Researcher: The target is an XRE family transcriptional regulator from Pedobacter, possibly just one domain of it.

Target sequence: MKYKEMKLTFGQKFVLLRQIADRTEAETALLLKKRLDSYLKHEADFLYPTEALLRRTASLYGLSYQELLEFGEFD

Starting nanobody: DVQLQESGGGSVQAGGSLTLSCTASGLVFNIDLMGWYRQAPGKERELIATINSDGIPKYKDSVQGRFIITRDNTGDNTKSTVTLQMNRLKPEDTAVYYCNTEDQELDRSTWGQGTRVTVSS

This is the structural model for those sequences.
Amino acid sequence: MKYKEMKLTFGQKFVLLRQIADRTEAETALLLKKRLDSYLKHEADFLYPTEALLRRTASLYGLSYQELLEFGEFD
Amino acid sequence: DVQLQESGGGSVQAGGSLTLSCTASGLVFNIDLMGWYRQAPGKERELIATINSDGIPKYKDSVQGRFIITRDNTGDNTKSTVTLQMNRLKPEDTAVYYCNTEDQELDRSTWGQGTRVTVSS
């Protein structure tokens, strides 16, 4: 499924949430239980996240799943 | 597990073309992404092209429009082959090219042995 009307790609959401939390890529990958090389693919939009990864990411940042999907879509 | 067989590479003059191939065997139906990294002398390894299980490619800007990645799922479910057609090669494309696979369910990545590409000016 593609979200062409979204303002942010999933990679952009990953980067922004990490920067807001003031964490490194390596710290974030560790907290998400991902290898760094795999996590970097997500930040660069080379690898589409699974629903499981999205749910872990939402939990890490104190968001519901829906709040993560809507992150950055509306100001 | 997944095993990778890489082929292709070699030396060409600037402006030339080369084709790299990578065949994954074993538990290939779990592979979410296949692609190439490259590492030039004195540089960090960089991801340059990928193709997902739906056949959708993505490229780093430096190779966009010159490199074409395709995926061939012909035959049985025990192998997956991708090719990287490299056109209009430049001296800065000189590097060792590594095939890479991603299995998100197992959080596992498999790397090829590396294929040397040399582009002479």

Where is the site?

Modeller: It spans target K33 to T50, across helix and loop, with a basic K33–K34–R35 stretch, K41, and hydrophobic F46 and L47. Numbering is sequential along each chain, not an antibody scheme. All structures and binding effects here are computed, not measured.

Researcher: Does K58I with N100R give better affinity than the starting design, our baseline?

Modeller: No, predicted affinity is poorer. Binder K58 in CDR2 lies against target D45 and F46, and N100 in CDR3 hydrogen-bonds to target K41. Arginine may repel that lysine, but the variant has no reliable pose to check.

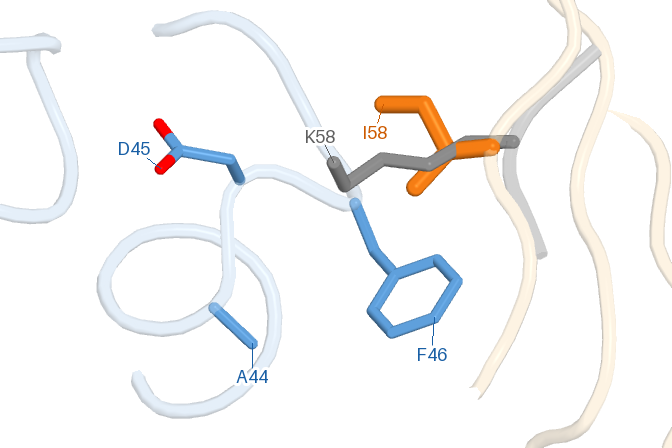
K58I near target D45 and F46, with the old side chain gray, the new one orange and target residues blue. Here and below, any dashes link polar atoms that lie close in one sampled model; a bond that most other predictions lack is treated as absent in the text.

Researcher: Does I56Y with S109Y damage binding?

Modeller: It does; predicted binding suffers. Binder I56 in CDR2 has no lasting contact, while S109 in CDR3 grazes target R35, D37 and K41. Tyrosine might crowd that edge, though its placement is uncertain.

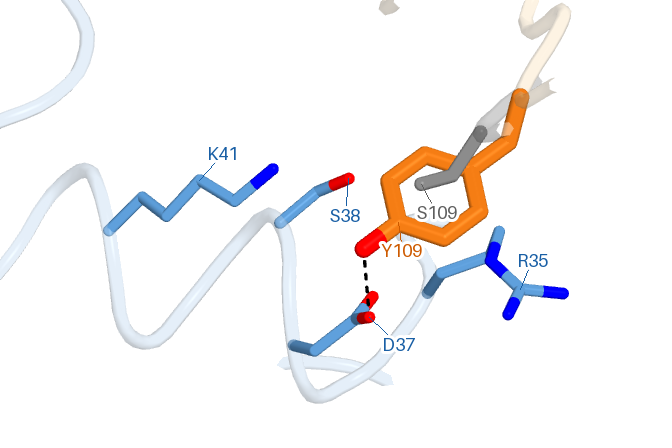
S109Y near target R35, D37 and K41.

Researcher: Is the D32Y, L33R variant likely to gain or lose affinity?

Modeller: Likely to lose it. In CDR1, D32 brushes target L47 and L33 rests on it. A charged arginine plausibly suits that hydrophobic contact poorly, but no dependable pose emerges.

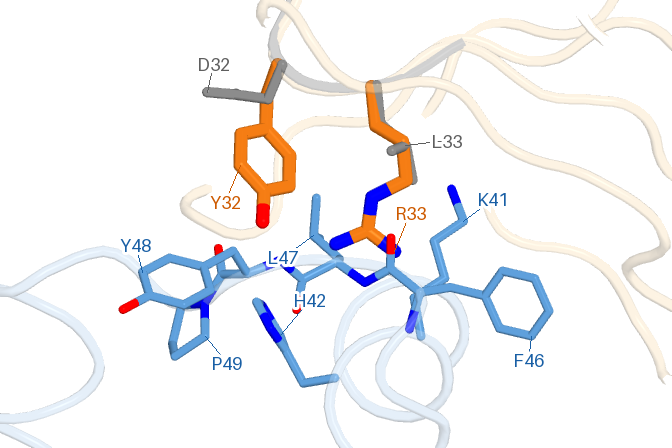
L33R and D32Y laid onto the earlier pose, near target K41 and L47.

Researcher: Does T50R with S109R improve affinity?

Modeller: No, it is predicted to fall, and the pose is unresolved. Binder T50 in CDR2 sits against target F46. Arginine may be too bulky there, or repelled at 109 by target R35 and K41.

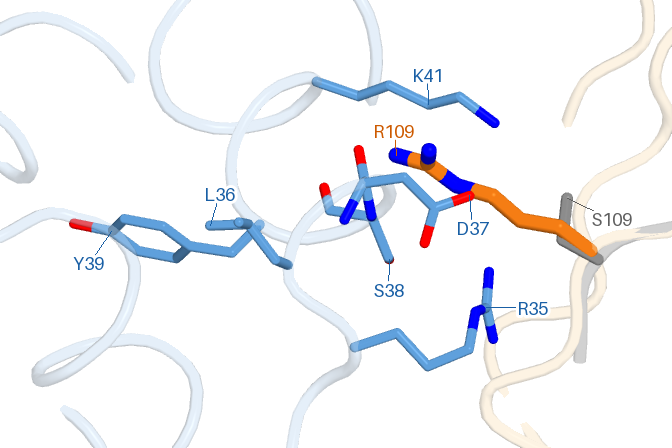
S109R laid onto the earlier pose, near target R35 and K41.

Researcher: Do D32M and Q104N harm binding?

Modeller: They do in the prediction, which settles on no pose. Q104 in CDR3 hydrogen-bonds to target H42 and the Y48 backbone, and touches target L47 and T50. The shorter asparagine may not reach, though methionine at 32 could also contribute.

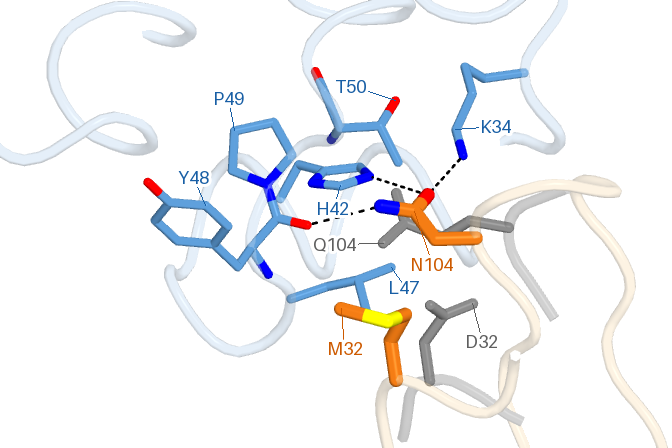
Q104N and D32M near target H42, L47 and Y48.

Researcher: Should F29V with Q104G gain or lose affinity?

Modeller: It is expected to lose, with no trustworthy pose. Glycine removes the side chain behind Q104's contacts. F29 in CDR1 has no steady hold on the target, but could support its own loop.

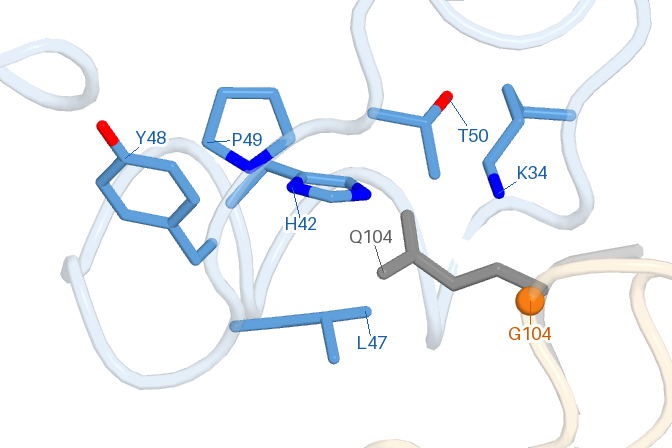
Q104G near target H42, Y48 and T50.

Researcher: Does T50L with K58R bind better than the baseline?

Modeller: No, predicted binding is weaker. Both original residues lie against target F46. Arginine keeps the charge at 58, so shape may be the issue, but without a credible pose that is a guess.

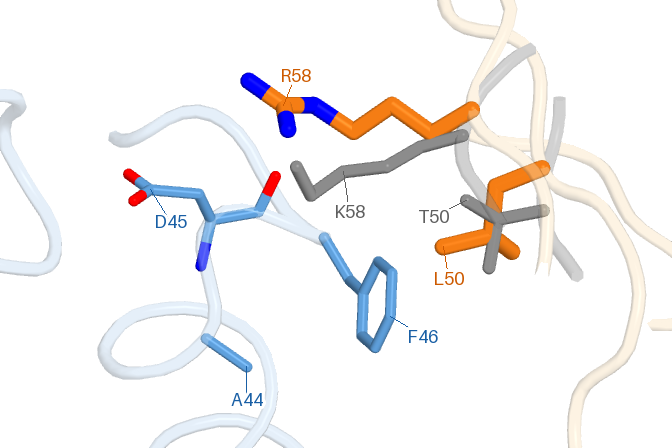
K58R and T50L near target D45 and F46.

Researcher: Does L33V with S109A damage binding?

Modeller: It doesn't; predicted binding improves greatly, and both substitutions enter the baseline. Binder V33 still rests on target L47, while A109 skims target R35 and D37 but no longer K41. Smaller side chains may ease the fit, though the contacts hardly explain so large a gain.

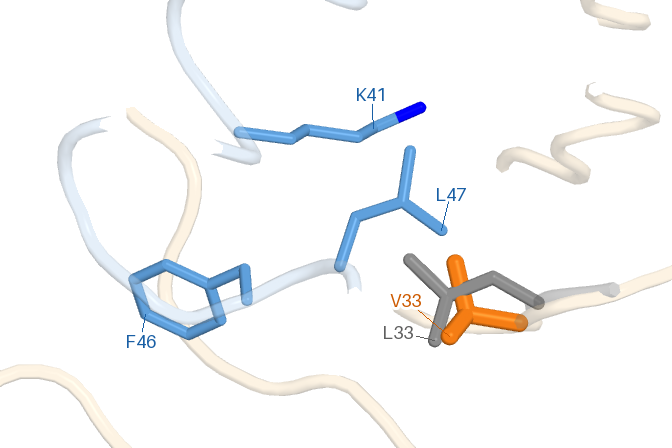
L33V near target K41, F46 and L47.

Researcher: Is V33L with D107H likely to gain or lose affinity?

Modeller: Likely to lose a great deal. D107 in CDR3 forms salt bridges with target K34 and R35, plus backbone hydrogen bonds with R35. Histidine gives up the negative charge while leucine returns to 33; with no firm pose, either could be responsible.

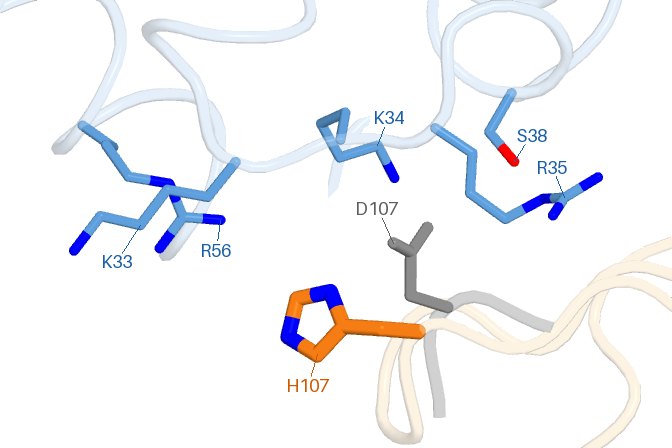
D107H near target K34 and R35.

Researcher: Does Y59V with E102Q raise affinity?

Modeller: No, predicted affinity is far poorer, and the pose is undetermined. Y59 in CDR2 only brushes target F46, but E102 in CDR3 bridges target R35 and K41 and hydrogen-bonds to S38. Glutamine keeps the shape without the charge, the likelier cause.

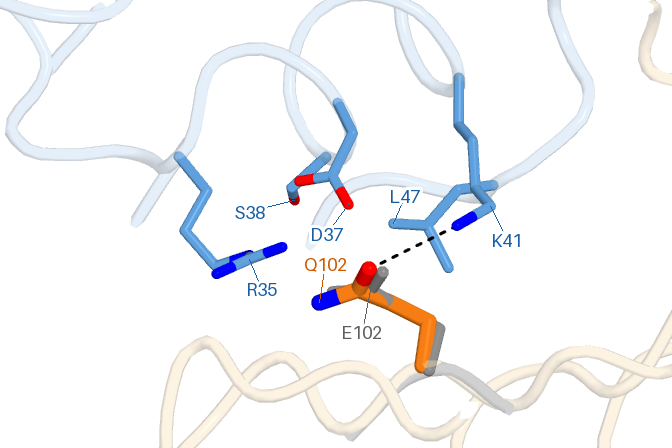
E102Q near target R35, S38 and K41.

Researcher: Do T50V and D107E hurt binding?

Modeller: They do, severely, in the prediction. Binder V50 still meets target F46. E107 keeps the K34 salt bridge but loses the bridge and one hydrogen bond to target R35, suggesting that the longer side chain fits badly.

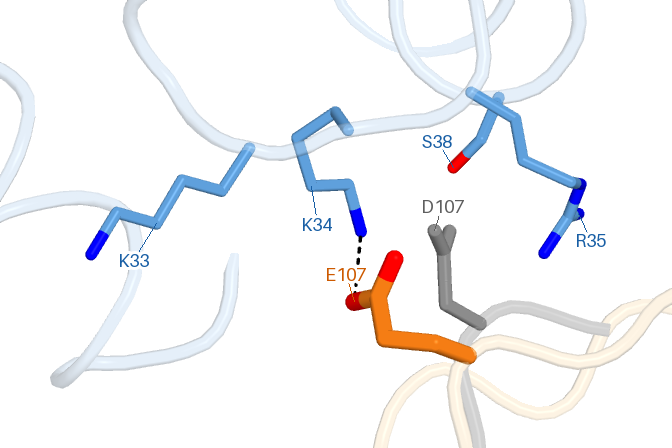
D107E near target K34 and R35.

Researcher: Would E102N with D107E gain or lose affinity?

Modeller: It is predicted to lose heavily, with no convincing pose. Asparagine is shorter and neutral, so it cannot replace E102's salt bridges, although glutamate at 107 is also suspect.

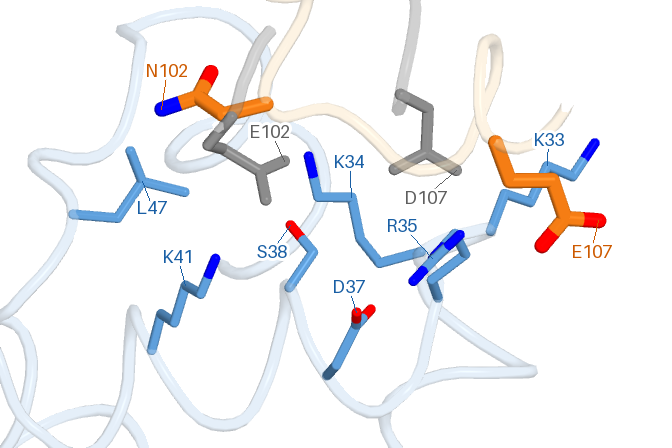
E102N and D107E near target K34, R35 and K41.

Researcher: Does K58F with N100Q give better affinity?

Modeller: No, much poorer predicted affinity. Phenylalanine removes a positive charge beside target D45, and glutamine lengthens the partner of target K41. No clear pose separates the two effects.

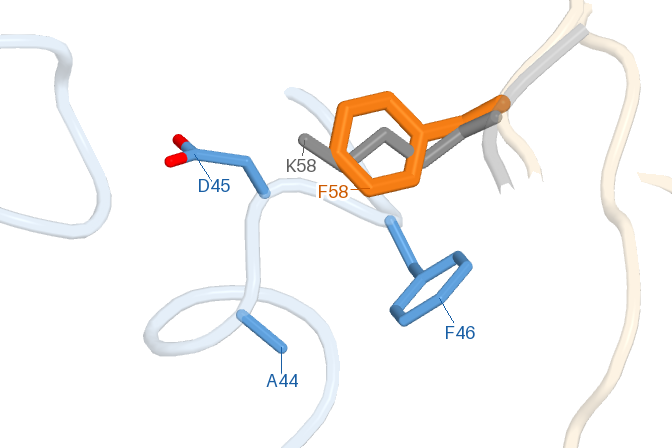
K58F near target D45 and F46.

Researcher: Does Y59H with D107G damage binding?

Modeller: It does; predicted binding suffers badly. H59 loses the light touch on target F46, and G107 keeps only a backbone hydrogen bond to target R35. The pose shifts: binder D32 now pairs with target K34, but binder T50 leaves F46 and N100 loses its bond to K41.

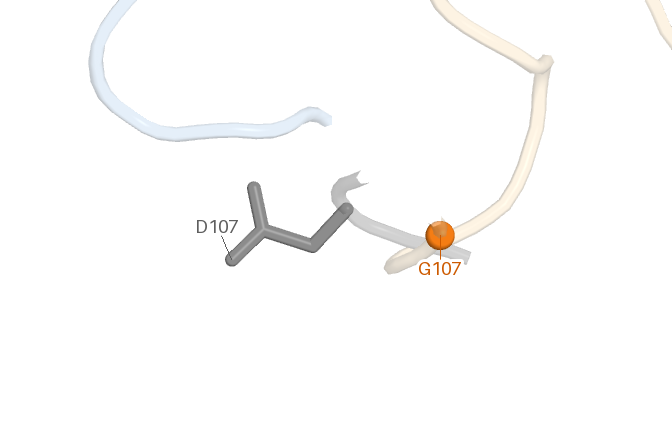
D107G, with the old binder laid onto the new pose.

Researcher: Is Y59L with N100E likely to gain or lose affinity?

Modeller: Likely to gain, and both join the baseline. L59 grazes target F46 as tyrosine did. E100 turns the hydrogen bond with target K41 into a salt bridge, which plausibly outweighs its closeness to the like-charged target D37.

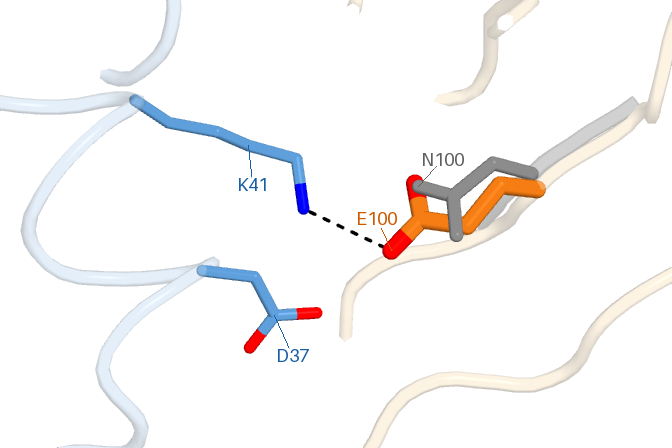
N100E near target D37 and K41.

Researcher: Does Q104W with D107Y improve on that baseline?

Modeller: No, predicted affinity is far lower. W104 loses glutamine's hydrogen bonds and merely brushes target K33, while Y107 leans on target R35 without the polar bonds. The pose shifts, suggesting that these large rings cannot substitute for the polar anchors.

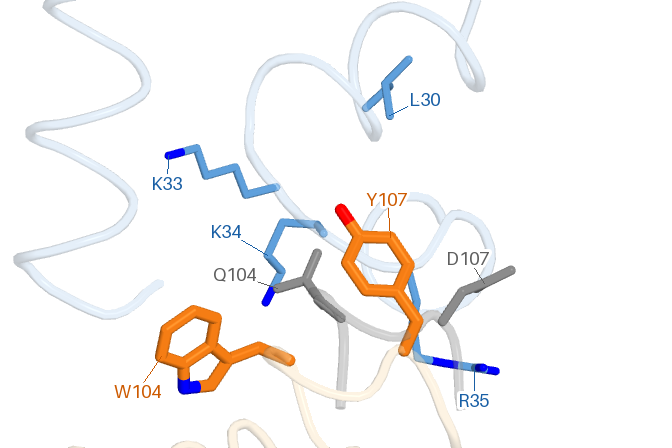
D107Y and Q104W near target K33, K34 and R35, with the old binder laid onto the new pose.

Researcher: Do L106R and D107N damage binding?

Modeller: They don't; predicted binding improves, and both are kept. Position 106 in CDR3 makes no steady contact either way. N107 gives up the salt bridges but hydrogen-bonds to the backbone of target K33 as well as R35, and binder R108 gains a backbone bond to R35. Those bonds may more than replace the charge pairing.

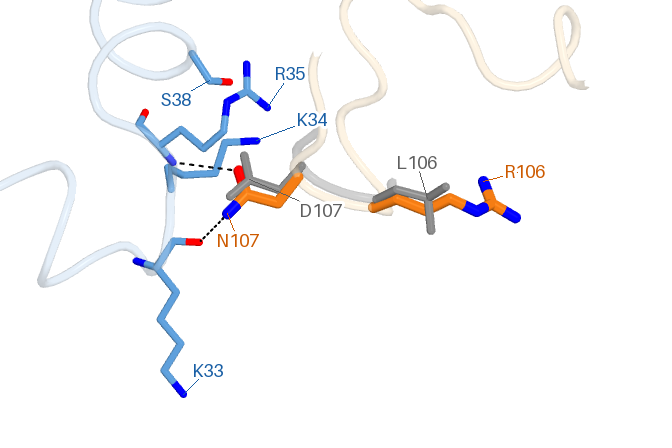
D107N and L106R near target K33, K34 and R35.

Researcher: Is D32H with N107D likely to gain or lose affinity?

Modeller: Likely to lose sharply. D107 recovers its salt bridges but drops the bond to target K33, and H32 no longer brushes target L47. Binder framework residues Y37 and L47 also lose their packing on target K41. This fits a preference for asparagine, though H32 may share the blame.

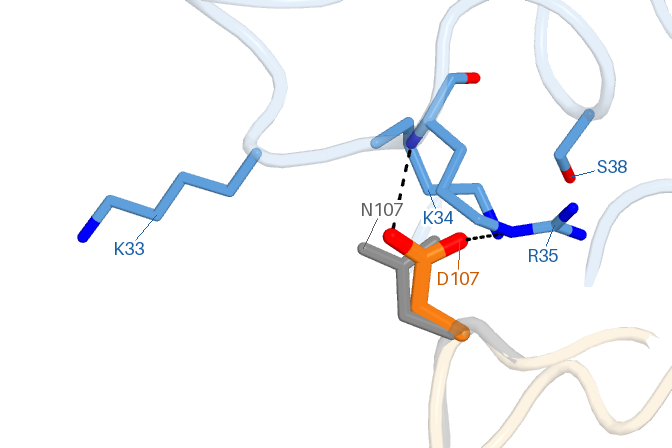
N107D near target K33, K34 and R35.

Researcher: Which design is best overall?

Modeller: The one carrying L33V, Y59L, N100E, L106R, D107N and S109A. It is predicted to bind far better than the start, with moderate confidence in its interface.

Final sequence: DVQLQESGGGSVQAGGSLTLSCTASGLVFNIDVMGWYRQAPGKERELIATINSDGIPKLKDSVQGRFIITRDNTGDNTKSTVTLQMNRLKPEDTAVYYCETEDQERNRATWGQGTRVTVSS

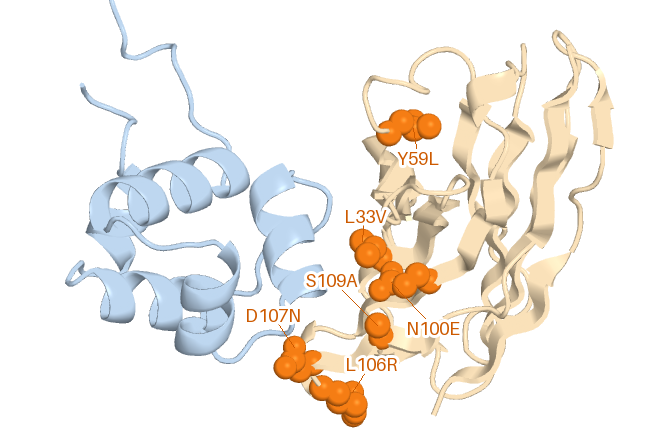
The final complex, target pale blue and binder pale orange, with changed side chains as orange spheres.

Researcher: What does this target want from a binder?

Modeller: The predictions favor a polar CDR3: glutamates at 100 and 102 facing target K41, with E102 also reaching R35; glutamine at 104 for target H42 and Y48; and asparagine at 107 for the backbone of target K33 and R35. Around target F46 and L47, they favor compact V33 and T50 alongside K58 on the binder, with small alanine at 109 on the edge.

They disfavor neutralizing 102, shortening 104, lengthening 107, and placing arginine or aromatic rings at these contact positions. Every round changes two residues, so each single-position preference remains an inference.